# Side-chain swaps in a minibinder against a DUF5659 domain-containing protein

The target is a DUF5659 domain-containing protein from Desulfosarcina alkanivorans.

Target sequence: MSVQSQRLETTDIYKSAVFLCNGGRLAGVRFKERKRGIVSFLIEGDGILQVDLDYRNGSAQVNALQLRHTLNHLRDVLFTRLREQGERKHGNRTGGHRSGQAY

Starting binder sequence: STVYIIDDDDGYTQLIFIKKDGKYYVYLVENGKTYEAELTEKEYKEFLRLFDSVDEEDMEKGMRLLRRLLRRKNQ

The two are predicted to dock like this:
Amino acid sequence: MSVQSQRLETTDIYKSAVFLCNGGRLAGVRFKERKRGIVSFLIEGDGILQVDLDYRNGSAQVNALQLRHTLNHLRDVLFTRLREQGERKHGNRTGGHRSGQAY
Amino acid sequence: STVYIIDDDDGYTQLIFIKKDGKYYVYLVENGKTYEAELTEKEYKEFLRLFDSVDEEDMEKGMRLLRRLLRRKNQ
Repeated sequence: MSVQSQRLETTDIYKSAVFLCNGGRLAGVRFKERKRGIVSFLIEGDGILQVDLDYRNGSAQVNALQLRHTLNHLRDVLFTRLREQGERKHGNRTGGHRSGQAY
Repeated sequence: STVYIIDDDDGYTQLIFIKKDGKYYVYLVENGKTYEAELTEKEYKEFLRLFDSVDEEDMEKGMRLLRRLLRRKNQ
């Protein structure tokens, strides 16, 4: 009966936001397909099966303002991760390990 | 119990792993149908390793092995 660990991995940003509005927490993101930029959200929480069912059946309920803010947050996390990945590929050179001016 | 849900990119395929009361289960929801099986502990751990990997080939291998297992166990 006790649920000690529940986890969702999904590329659906709307489902992710619904889970976060219902007490879930964002555990991270990871690439599913790097060259196409497809990223999964890793969500943890209680009652994951029930919230997933409610979402799929069209019965999940969320506060509209909370949903808007949560979607914006997830977009910011996504873009930050994509930008960081692009910066690693192009590289910022620091000329060895000395603290120097960022370009 | 432990629950792990993985959605596919297309939004129509869902993979659910459950560990409960010392037993291990997998559910594949695909095209409106649900395929299920009980797993051994070894099978469960290997599937979690493959699907939790950052290597795209591990995800593909995981799906191939899962579909083969589900055909066998639902015969």

All structures and changes in binding described here are predictions, not measurements.

## 1. D52T

With D52T, predicted binding is unchanged. Binder D52, in the first helix, forms a salt bridge with target R7 and a backbone hydrogen bond to target R30. Threonine keeps only the hydrogen bond, so the bridge appears dispensable here. The starting sequence remains the working design.

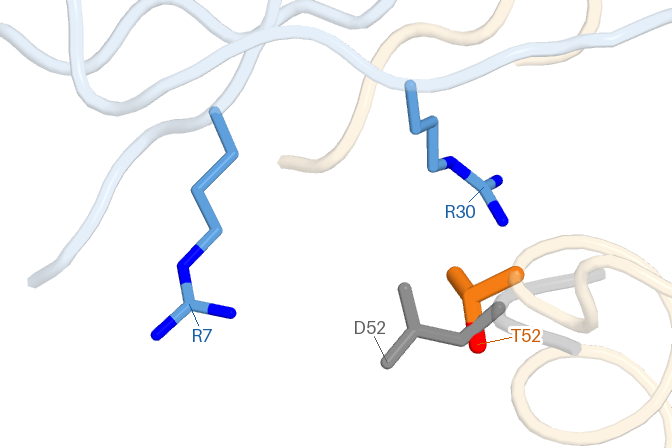
D52T beside target R7 and R30, with the old side chain gray, the new one orange and target residues blue. Each close-up shows one of several predicted models, with close polar atoms joined by dashes; only those that persist from model to model count as bonds in the text.

## 2. Q14P

Q14P is expected to be a weaker binder and is dropped. Glutamine, in the binder's second strand, hydrogen-bonds to target D52, whereas the proline variant cannot be placed reliably on the target. Proline cannot donate that bond and lacks a backbone NH, so it may also disturb the strand.

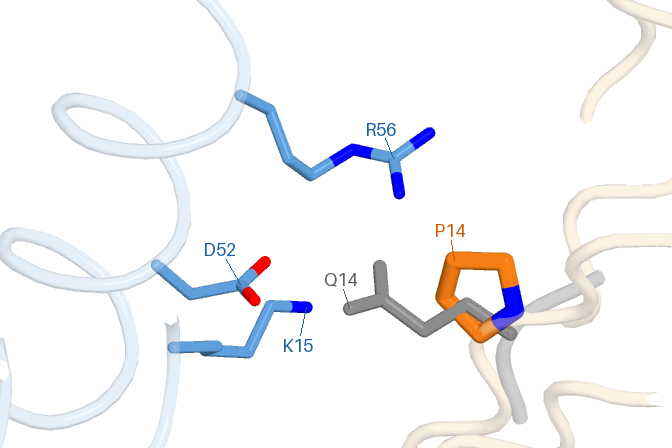
Q14P laid onto the earlier design's pose, near target K15, D52 and R56.

## 3. D52E

D52E is predicted to be neutral. Glutamate preserves both the salt bridge to target R7 and the backbone hydrogen bond to R30, suggesting that this helix position has room for a longer acid. The working design keeps aspartate.

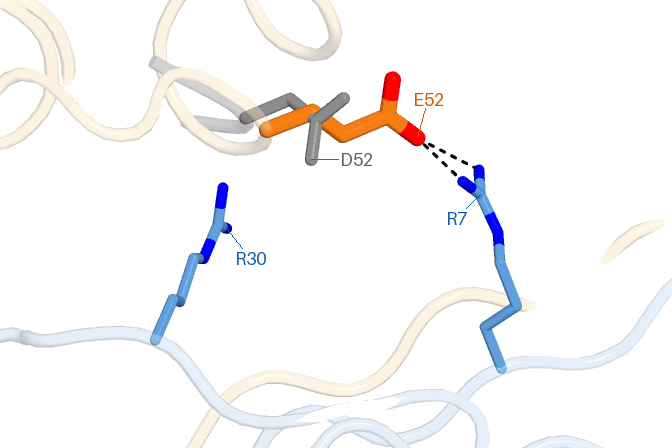
D52E with target R7 and R30.

## 4. D7Q

Predicted binding is much weaker with D7Q, which is discarded. Binder D7, in the first strand, pairs backbone to backbone with target E9, hydrogen-bonds to T10 and forms a salt bridge with K15. With glutamine, the model finds no convincing arrangement of the complex. The negative charge probably helps anchor the strand, despite lying near target D52.

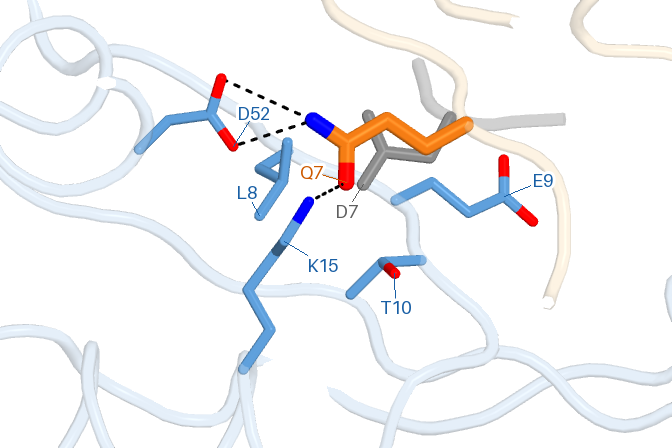
D7Q among target E9, T10, K15 and D52.

## 5. T2E

T2E improves predicted binding and becomes the working design. Threonine, at the start of the binder's first strand, rests against target S5. Glutamate only grazes that serine, while neighbouring binder V3 gains contact with target I48. The benefit may come from this hydrophobic packing or from adding negative charge against a target rich in basic residues.

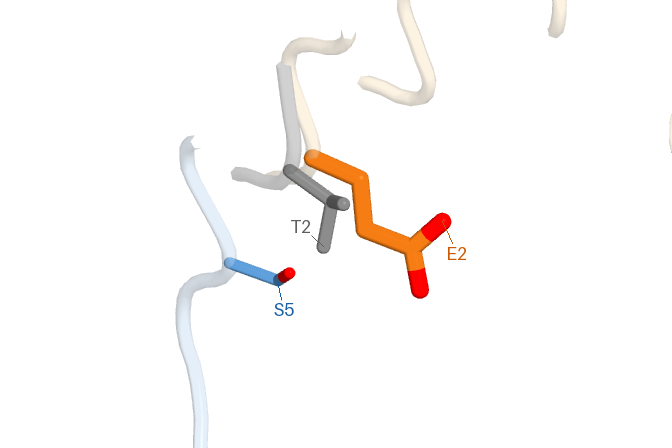
T2E next to target S5.

## 6. E2K

E2K is less likely to bind, by the model, so glutamate stays. Lysine lies more fully against target S5, but the binder shifts. Binder V3 loses target I48 and binder Q14 loses target D52, while binder Y12 picks up that aspartate and binder D8 meets target K32. Reversing the charge seems to favor a poorer placement.

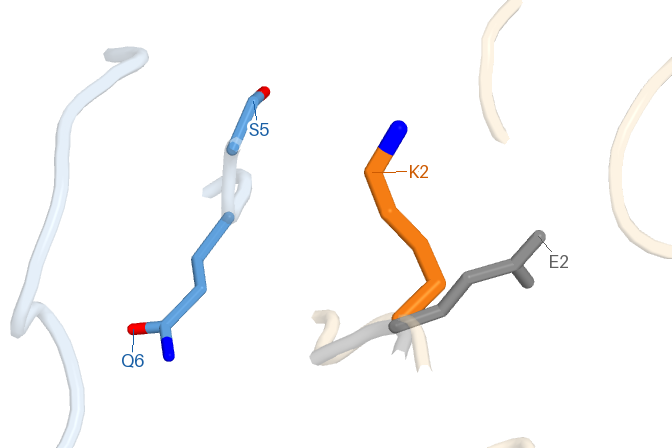
E2K with target S5 and Q6.

## 7. D7E

Predicted binding is reduced by D7E, and the swap is not kept. Glutamate retains the pairing with target E9, the hydrogen bond to T10 and the salt bridge to K15, though binder D9 loses its backbone hydrogen bond to target T11. Charge alone appears insufficient, and the longer side chain may fit less comfortably.

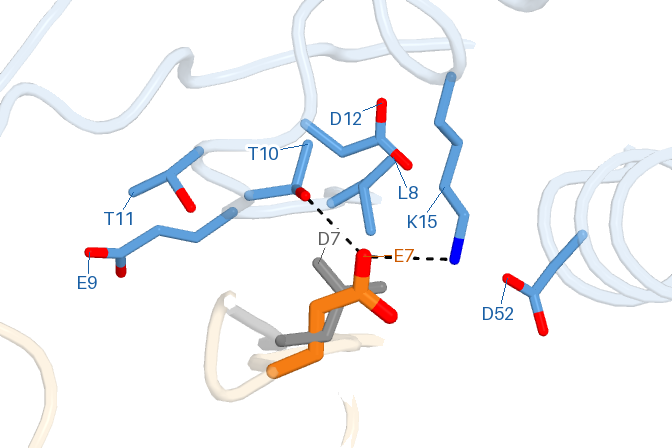
D7E with target E9, T10, T11 and K15.

## 8. D9N

D9N leaves predicted binding unchanged and is not carried forward. In the loop after the binder's first strand, asparagine keeps the backbone hydrogen bond to target T11 but gives up aspartate's packing against it. Neither that packing nor the charge seems important.

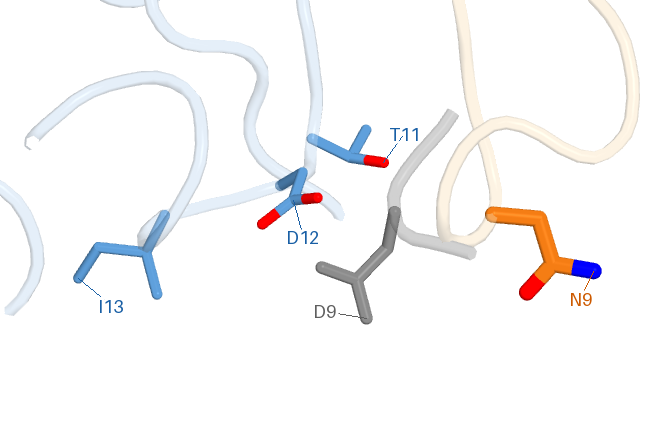
D9N near target T11, D12 and I13.

## 9. I6F

The I6F variant is expected to be a stronger binder, and the working design becomes T2E/I6F. Both isoleucine and phenylalanine lie against target E9 from the binder's first strand. The aromatic ring may cover more of the glutamate's aliphatic portion, but the contacts themselves do not explain the gain.

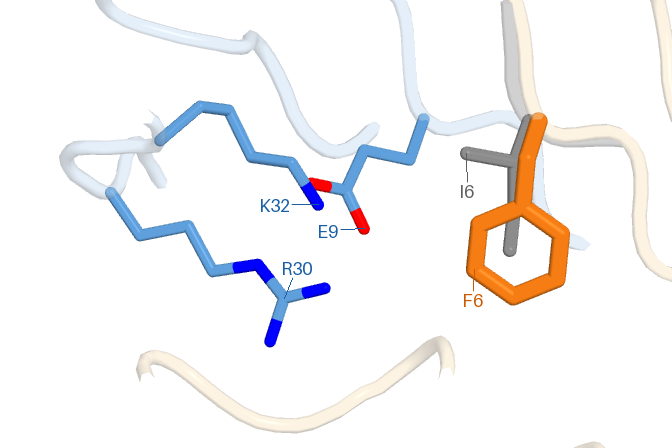
I6F with target E9, R30 and K32.

## 10. Y4R

Y4R is predicted to be deleterious and is set aside. Tyrosine, in the binder's first strand, lies against target R7. Arginine also touches R7 but brings like charges together, and binder D52 loses its salt bridge to R7. Since D52T tolerates losing that bridge, repulsion is the likelier cause.

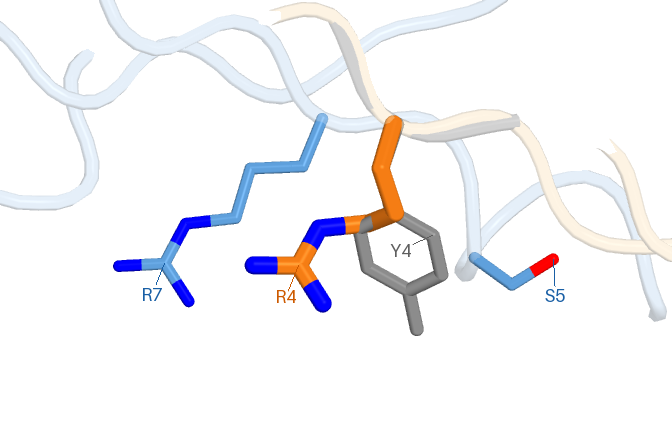
Y4R beside target S5 and R7.

## 11. I16V

Predicted binding holds steady with I16V. Isoleucine reaches from the binder's second strand to target L49, which the shorter valine only brushes. Binder V3 and I5 also contact this leucine in the starting design, perhaps making the loss affordable. The working design retains isoleucine.

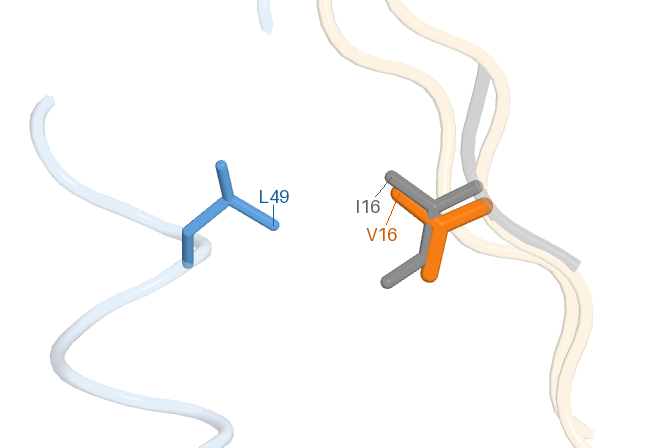
I16V facing target L49.

## 12. D7Q

On the T2E/I6F background, D7Q makes predicted binding much weaker and is dropped. The model again cannot settle on a placement once the aspartate bridging to target K15 is gone. The swaps at binder positions 2 and 6 do not compensate.

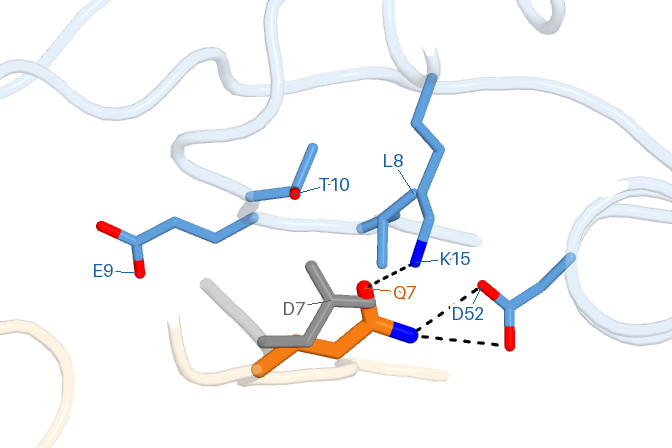
D7Q with target L8, E9, T10 and K15.

## 13. D7N

D7N is far less likely to bind, by the model, and is also discarded. Asparagine is nearly the same size as aspartate but cannot form the salt bridge with target K15, and no reliable complex emerges. This points to charge as a major part of aspartate's contribution.

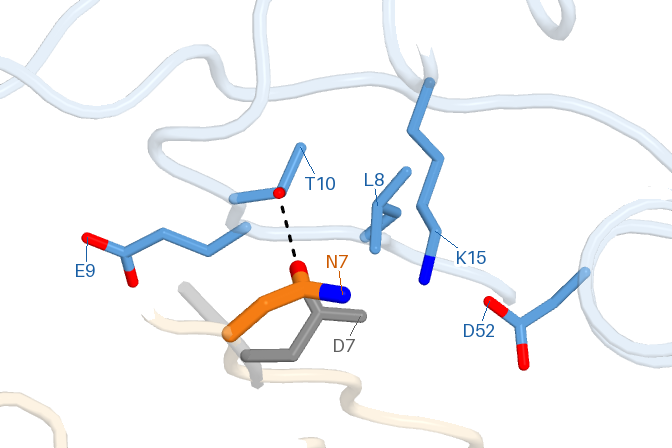
D7N near target E9, T10, K15 and D52.

## 14. D7G

Predicted binding is sharply reduced with D7G, so aspartate stays. Glycine preserves the backbone pairing with target E9 but loses the bonds to T10 and K15. Binder Q14 gains a hydrogen bond to K15, apparently a poor substitute. Glycine's flexibility may also loosen the strand.

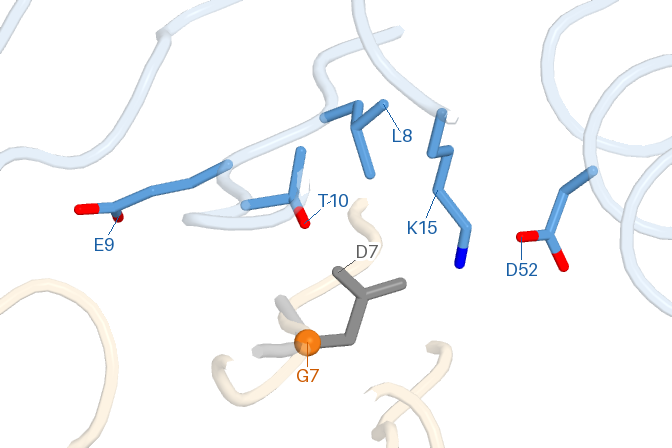
D7G with target E9, T10 and K15.

## 15. E2L

E2L is expected to be a much weaker binder and is not adopted. Leucine settles against target S5 and the binder moves. Binder D8 gains a salt bridge with target K32, but binder D9 leaves target T11 and binder D7 approaches the like-charged target D12. Threonine, lysine and leucine all touch S5 more than glutamate does yet fare worse, suggesting that charge matters more than packing here.

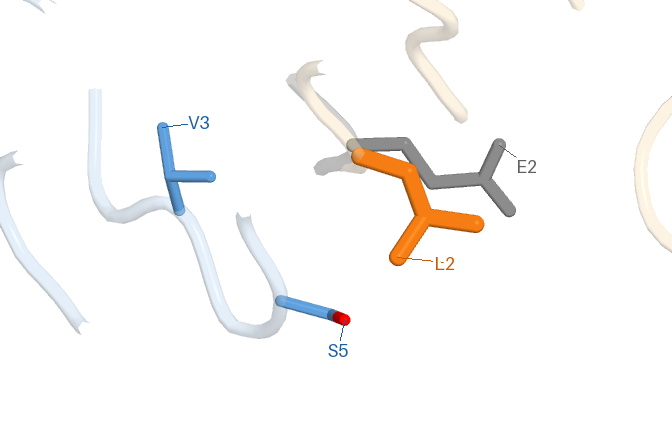
E2L beside target V3 and S5.

## 16. D52I

With D52I, predicted binding is weaker, and the working design stands. Binder D52 now forms salt bridges with target R7 and R30 as well as its backbone hydrogen bond to R30. Isoleucine loses these and makes only slight contact with R30. Threonine, tolerated on the starting background, kept the hydrogen bond, so that bond or a polar side chain may be what counts.

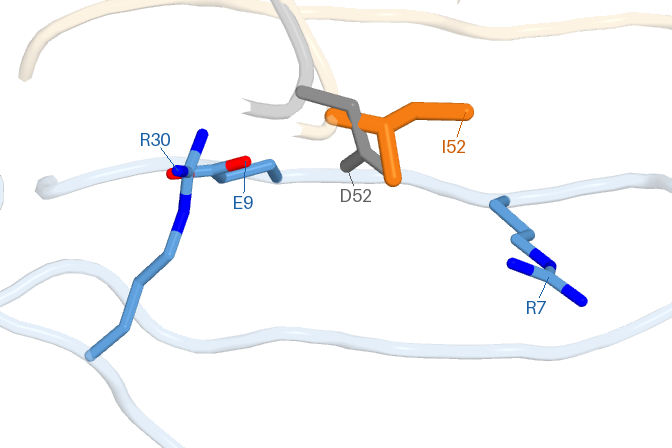
D52I with target R7, E9 and R30.

## 17. D8I

D8I is predicted to be beneficial, making T2E/I6F/D8I the working design. Aspartate, at the end of the binder's first strand, touches target T11, whereas isoleucine has no lasting target contact. Binder D7 gains packing against target T10, and binder D9 lets go of target T11 and D12. The effect is probably indirect, as β-branched isoleucine suits a strand better than aspartate does.

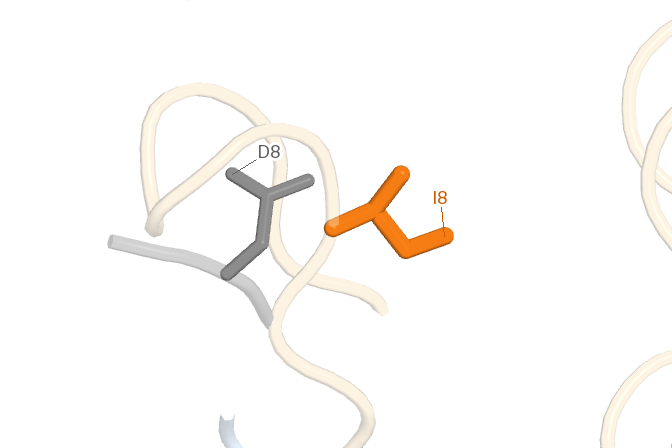
D8I, with the old binder laid onto the new pose and no target residue close enough to draw.

## 18. Y4R

On the T2E/I6F/D8I background, Y4R reduces predicted binding and is not kept. Tyrosine hydrogen-bonds to target S5 and lies against R7. Arginine loses the hydrogen bond, puts positive charge beside R7 and again costs binder D52 its bridge to that residue. A new backbone hydrogen bond from binder F51 to target R30 does not make up for this.

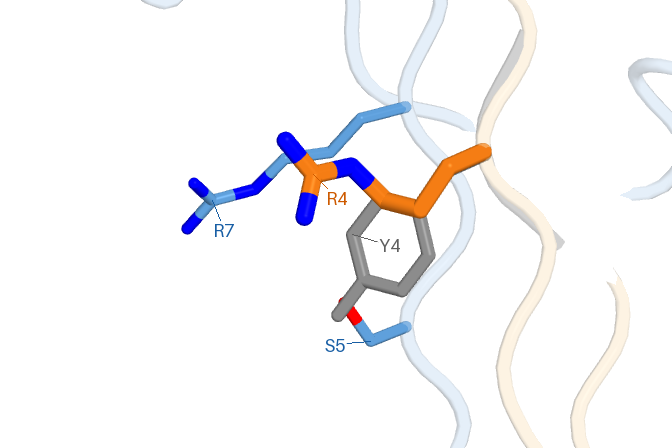
Y4R with target S5 and R7.

## The final design

The best design overall is T2E/I6F/D8I. Its predicted binding is much stronger than that of the starting design, and its interface is modelled with confidence.

Final binder sequence: SEVYIFDIDDGYTQLIFIKKDGKYYVYLVENGKTYEAELTEKEYKEFLRLFDSVDEEDMEKGMRLLRRLLRRKNQ

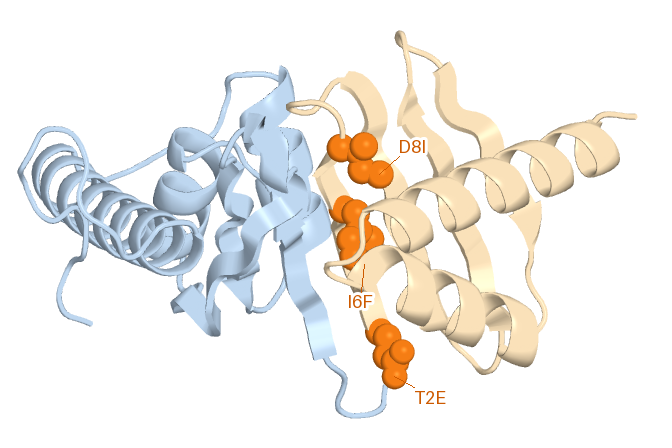
The final complex, with the target pale blue, the binder pale orange and side chains that differ from the start as orange spheres.

## What the target wants

The predictions favor a binder strand that extends the target's sheet, with binder V3, I5 and D7 pairing along target S5, R7 and E9. Hydrophobic V3 and I5 cover target I48 and L49, helped by binder position 16, where isoleucine or valine serves.

Binder position 7 is the most demanding of those tested. The model prefers aspartate, which engages target T10 and K15. A longer acid reduces predicted binding, and glutamine, asparagine or glycine reduces it far more.

Elsewhere on the binder, the predictions favor glutamate at 2, tyrosine at 4, phenylalanine at 6, strand-friendly isoleucine at 8 and glutamine at 14. Position 52, facing target R7 and R30, accepts an acid or threonine, and position 9 accepts aspartate or asparagine. The swaps to avoid, by the model, are lysine or leucine at 2, arginine at 4 beside target R7, proline at 14 and isoleucine at 52.